Our target is a DUF86 domain-containing protein from Nitrososphaerota.

Here is its sequence: MVNKDVDILFALYDIYDRNRDSILWFLEEFSANSYEEYKQKYHGVSKDRSHFIRVCGFFELSGTLIKRRLIHSDIYFDVFNPNPFWQKAKPIVDGMRHTRPYIYENFELLNEIKLKWSRKRTKNKK

And here is the starting nanobody, numbered sequentially along the chain: QVQLVESGGGLVQPGGSLRLSCVASGFSFSSNFPILMGWFRQAPGKEREGLSRILVGGGGVTSYSDSVKGRFTISRDNAKNTVYLQMNSLKPEDTAVYYCARRRSSSLGAASADYWGQGTQVTVSS

Co-folded model of the target and the binder:
Amino acid sequence: MVNKDVDILFALYDIYDRNRDSILWFLEEFSANSYEEYKQKYHGVSKDRSHFIRVCGFFELSGTLIKRRLIHSDIYFDVFNPNPFWQKAKPIVDGMRHTRPYIYENFELLNEIKLKWSRKRTKNKK
Amino acid sequence: QVQLVESGGGLVQPGGSLRLSCVASGFSFSSNFPILMGWFRQAPGKEREGLSRILVGGGGVTSYSDSVKGRFTISRDNAKNTVYLQMNSLKPEDTAVYYCARRRSSSLGAASADYWGQGTQVTVSS
């Protein structure tokens, strides 16, 4: 394991932990299933909107680092799992893309890479 | 309620070995959230210093301070909700109270911890 990957992983952990309240909100309290519902429930400059942005932003950063090969997928996915977050975010992001077509594209890519990574691990466990 | 209970301290001769244990309760190492655990020590008249850290999920990524690298090994057993510190090649300078901590930040500073154990004394006879 390269020392650089370990340093980046711990830096990502520090960012993740600073946003722990947003992470918990996203997993336990967030309850919109469309962009229209999101806009209605979570007003523009609200704490809840900020929670959503912070979570999506963390995984967007992660996706960028993975895409640019700045951290290996194995070490990242041993610690972080984007799947349950993307499942909740996707309906909102789909709606956002009507006006901002590339928003959170690296978060989406990260989720796709994770799914492939998980299938490889399931195959190897066989 | 989070509790951390250290054990395994005692008196040992220079060059000897000890294994410290830290049993955690009030949270699970097997949670879906990344959890950072670590060991600190405080020698008489000195500030508490961070020795090692471990992300207890996944593959258990670790790092060490320069003062203990190569001599101490942090590990965990997630089924027992326990973190260990294997201390080899002990020196009189290692005499201190050793603390297990759950950490909010990967920094080795004491301010990075949100829960502490009561500590266990390690004495290396001079």

Every structure here is predicted, and every outcome is inferred from those models rather than measured.

## Round 1: A serine in CDR3

We begin with S106V in the binder, and it ranks lower than the starting design. S106 rests against the target's F10 and hydrogen-bonds to its D14 through both backbone and side chain. Valine has no hydroxyl to offer, which may be the problem, though the mutant has no reliable pose to check. The starting design remains our parent sequence.

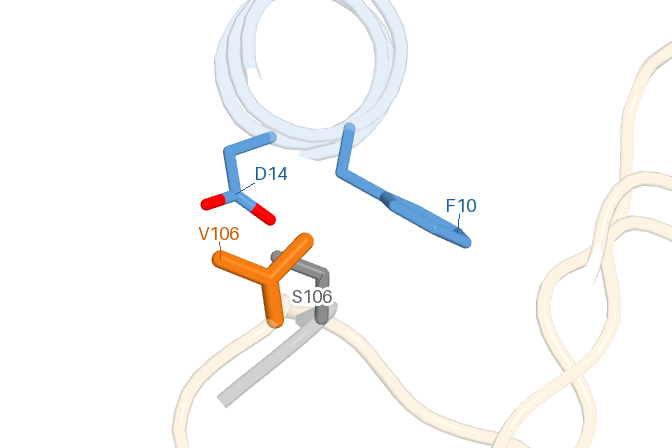
S106V beside target F10 and D14, with the old side chain in gray, the new one in orange and the target's residues in blue. Each close-up shows one of several predicted models, with close polar atoms joined by dashes; the text goes by what most predictions agree on, which may be fewer bonds.

## Round 2: Positions 36 and 106

Next comes L36Y/S106M, which ranks far lower. In the parent sequence, L36 lies against two target rings, F10 and Y13. Tyrosine might crowd them, and methionine gives up the hydroxyl that bonds to target D14. But the model cannot place this binder confidently, and we cannot separate the two mutations.

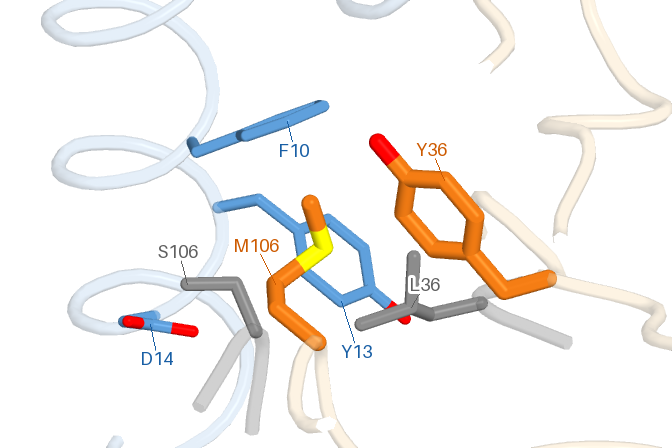
L36Y/S106M with target F10, Y13 and D14.

## Round 3: A glutamate in CDR2

With G59E/T62M, the ranking is essentially unchanged, so we keep the parent sequence. G59 only grazes target D78, whereas E59 presses against it and makes a backbone hydrogen bond. That also brings two negative charges together, so the effects may cancel. Position 62 stays peripheral, and binder S106 adds a hydrogen bond to the backbone of target F10.

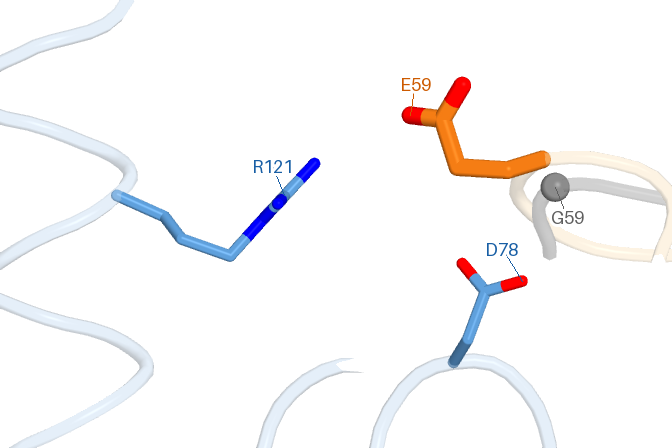
G59E with target D78 and R121.

## Round 4: Larger side chains at 33 and 57

F33W/G57Q ranks higher and becomes the parent sequence. Like the phenylalanine before it, W33 covers target Y16, I23 and L24, but it trades L27 for R20. Meanwhile, Q57 settles against target V79, where glycine merely brushed D78. Both plausibly bury more surface, and either could be responsible.

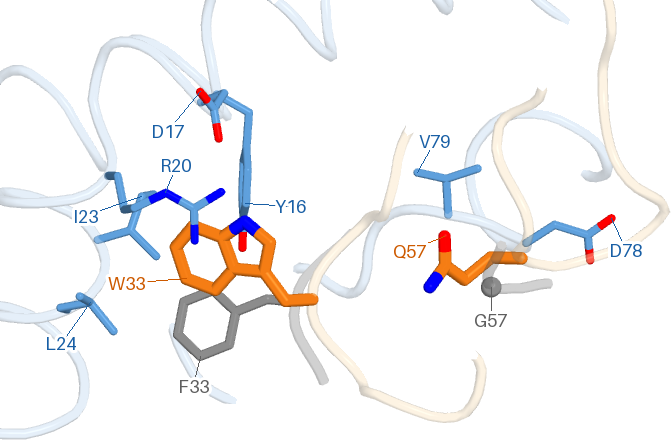
F33W/G57Q among target residues including Y16, R20, I23, L24 and V79.

## Round 5: Positions 32 and 105

Now take N32S/S105R. It ranks higher, and we carry both mutations forward. Yet look at the contacts. N32 has no consistent partner, and S32 only skims target V79. R105 exchanges serine's faint contacts with target Y13 and D14 for a place near R18, another positive charge. Binder S63 also loses its packing against target F10. These contacts do not explain the gain.

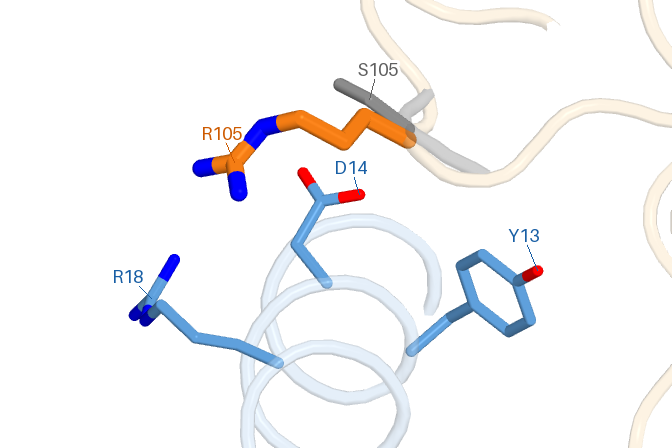
S105R with target Y13, D14 and R18.

## Round 6: A proline and a valine

The pair P34I/V61F ranks lower than the parent sequence. I34 keeps proline's target partners, Y13, Y16, V79 and F80, and adds backbone hydrogen bonds to Y16 and R20. F61 retains target V6, L9 and I75, but leaves F10 for D78 and V79. Binder G59 and R104 pick up contacts too. So added contacts need not help. Perhaps proline's rigidity matters more, or valine's fit against F10.

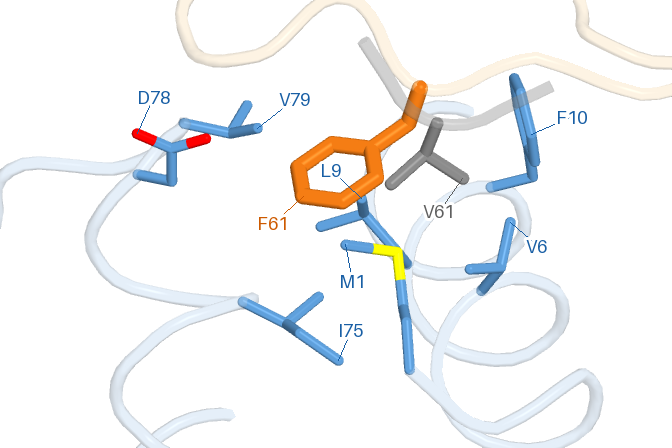
V61F among target residues including V6, L9, F10, I75, D78 and V79.

## Round 7: Positions 53 and 55

What about R53V/L55Y? It ranks far lower, with no dependable pose. In the parent sequence, R53 leans on target F10, and L55 nestles against L9, F10 and Y13. Valine may be too short to stand in for arginine, or tyrosine too bulky for leucine's space.

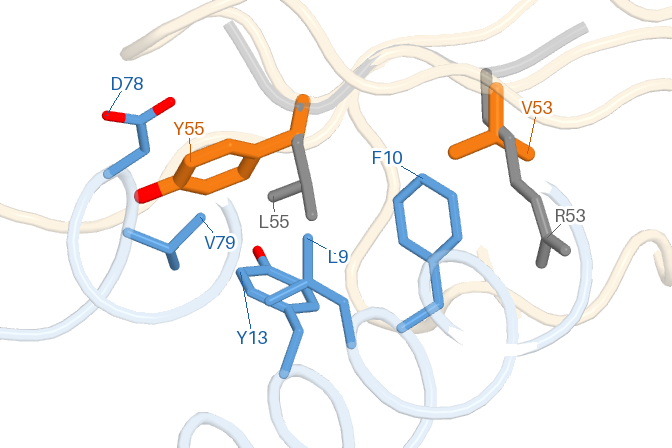
R53V/L55Y with target L9, F10, Y13, D78 and V79.

## Round 8: Glycine at 55

L55G, on its own, ranks far lower. Leucine's packing against target L9, F10 and Y13 dwindles to glancing contact with the two rings, and binder R103 loses its backbone hydrogen bond to Y13. This time we can attribute the drop to one position. Glycine probably leaves a gap in a hydrophobic patch, and it may loosen the loop as well.

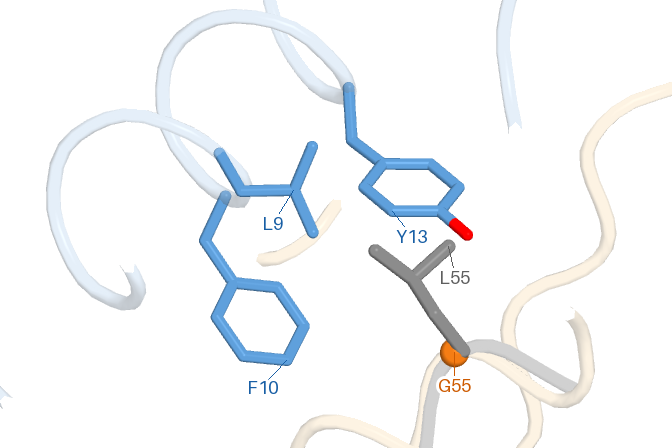
L55G with target L9, F10 and Y13.

## Round 9: Two asparagines

When we make S32N/G58N, the design ranks lower. Restoring N32 removes a light touch on target V79. N58 packs against target D78 and hydrogen-bonds to its backbone, where glycine hardly made contact. That sounds attractive, but the loop may need glycine's flexibility, or serine may suit position 32 better.

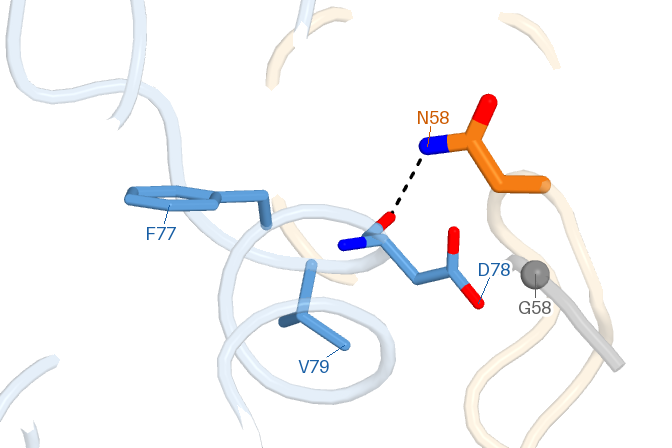
G58N with target F77, D78 and V79.

## Round 10: Neighbors in CDR3

R105S/S106T ranks lower. Returning to S105 removes the positive charge near target R18 and restores faint contacts with Y13 and D14. T106 keeps serine's contact with target F10 and both hydrogen bonds to D14, and now also packs against D14. Nothing obvious breaks, so the contacts cannot tell us whether the cost lies in the missing arginine or the extra methyl group.

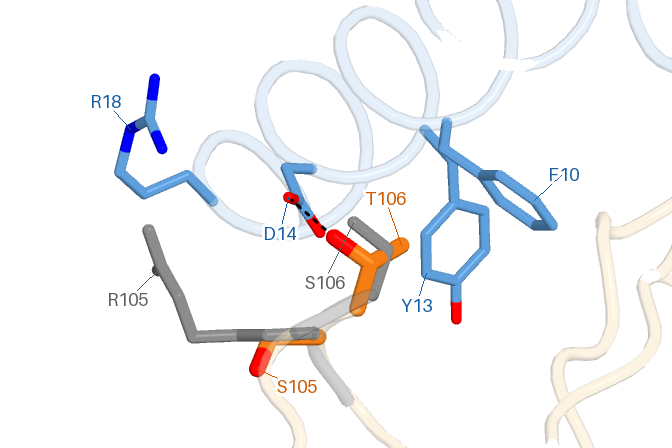
R105S/S106T with target F10, Y13, D14 and R18.

## Round 11: Two aromatic rings

T62F/R104Y ranks about level with the parent sequence and is not kept. Like threonine, F62 only brushes target V6 and F10. Y104 loses arginine's backbone hydrogen bond to target Y13 and just skims Y13 and D17. Elsewhere, binder R53 gains a salt bridge to target D7 and binder R105 meets target D14, while binder V61 comes away from target F10. The gains and losses may offset each other.

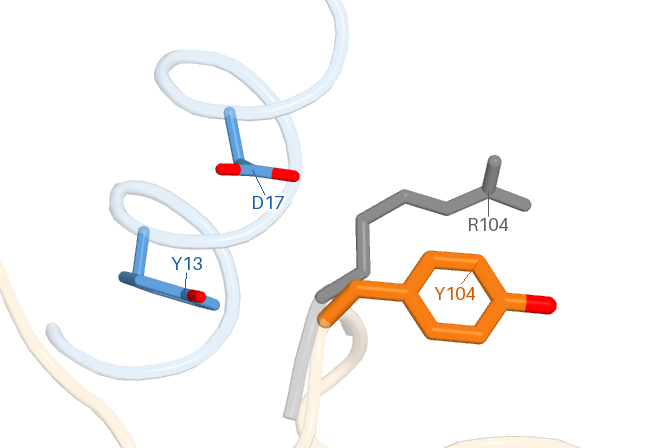
R104Y with target Y13 and D17.

## Round 12: Positions 34 and 61

For P34E/V61M, the ranking is far lower, and the model finds no convincing pose. Remember that P34 sits among target Y13, Y16, V79 and F80, probably an uncomfortable place for a charge. V61 fits against target V6, L9, F10 and I75, where methionine may be too long. Either mutation could do the damage.

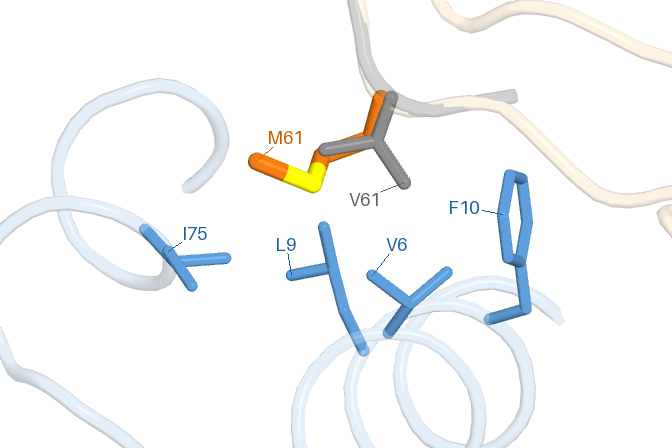
V61M with target V6, L9, F10 and I75.

## Round 13: Methionine at 103

The single mutation R103M ranks higher, giving us a new parent sequence. Position 103 hydrogen-bonds to target Y13 through the backbone, and that bond survives the swap. The new contact is next door, where binder R104 now packs against target D17. Removing one of three consecutive arginines may ease repulsion within the loop and let that neighbor settle.

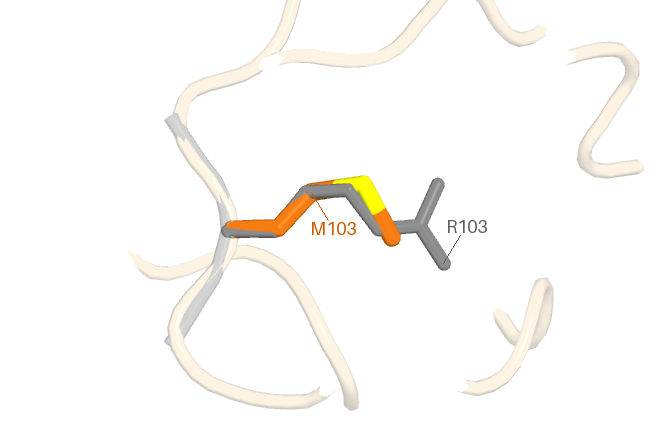
R103M, with no target residue close enough to be drawn.

## Round 14: Positions 61 and 106

We turn to V61I/S106G, which ranks far lower. I61 holds on to target V6, L9 and I75 but loses F10. G106 gives up both hydrogen bonds to target D14 and only grazes F10, Y13 and D14. Binder Q57 also slips off target V79. A likely reading is that packing around F10 thins at two places just as the polar anchor disappears.

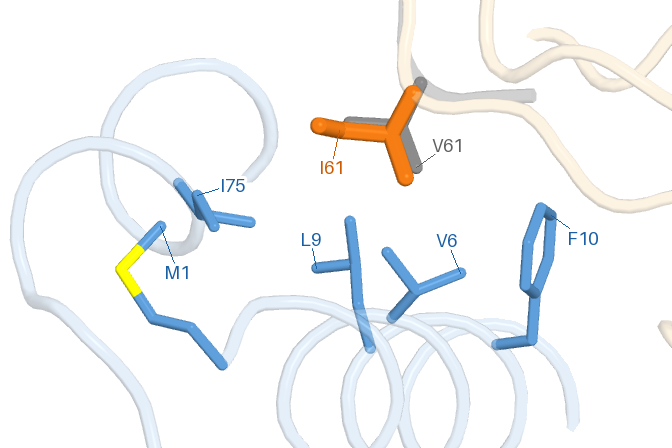
V61I with target M1, V6, L9, F10 and I75.

## Round 15: Smaller side chains at 55 and 106

L55V/S106A ranks far lower than the parent sequence. V55 keeps target F10 and picks up V79, but no longer packs against L9 or Y13. A106 retains target F10 and the backbone hydrogen bond to D14, but loses the side-chain bond. Binder Q57 leaves target V79, while binder G59 gains a backbone hydrogen bond to target D78. The new contacts apparently cannot replace what the smaller side chains give up.

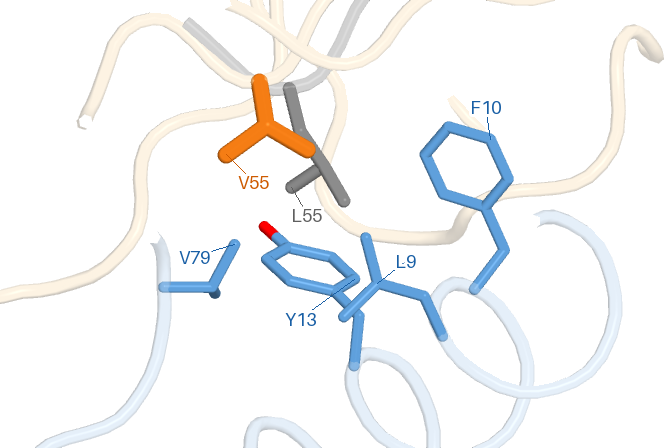
L55V with target L9, F10, Y13 and V79.

## What this target wants

The best design is the one from round 13, carrying N32S/F33W/G57Q/R103M/S105R. It ranks far higher than the start, and its interface is confidently predicted.

Here is its sequence: QVQLVESGGGLVQPGGSLRLSCVASGFSFSSSWPILMGWFRQAPGKEREGLSRILVQGGGVTSYSDSVKGRFTISRDNAKNTVYLQMNSLKPEDTAVYYCARMRRSSLGAASADYWGQGTQVTVSS

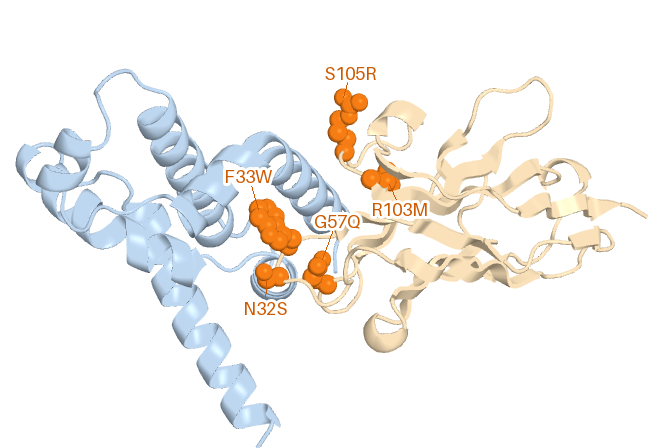
The whole final complex, with the target in pale blue, the binder in pale orange and the side chains that differ from the start as orange spheres.

So what do the predictions favor? First, close nonpolar packing around the target's F10 and Y13. The clearest evidence is for leucine at binder position 55, with L36, R53 and V61 also gathered around F10. Nearby, binder P34 meets target Y13, Y16, V79 and F80, and a large aromatic at position 33 covers target Y16, R20, I23 and L24.

Second, they favor a small hydroxyl-bearing side chain at binder position 106, bonded to target D14. Every design that replaces this serine ranks lower, although only valine is tested alone. In the same loop, methionine is preferred to arginine at 103, and in the best model R104 forms a salt bridge with target D17. Binder W33 with Q57, and S32 with R105, are supported only as pairs.

As for what to avoid, the predictions argue against stripping the side chain from binder position 55 or the hydroxyl from 106. Less certainly, because the mutations come in pairs, they disfavor replacing P34, L36, R53 or V61. Extra hydrogen bonds to target D78 never accompany a higher rank here, so the models favor preserving the fit around the target's F10, Y13 and D14 over simply adding contacts.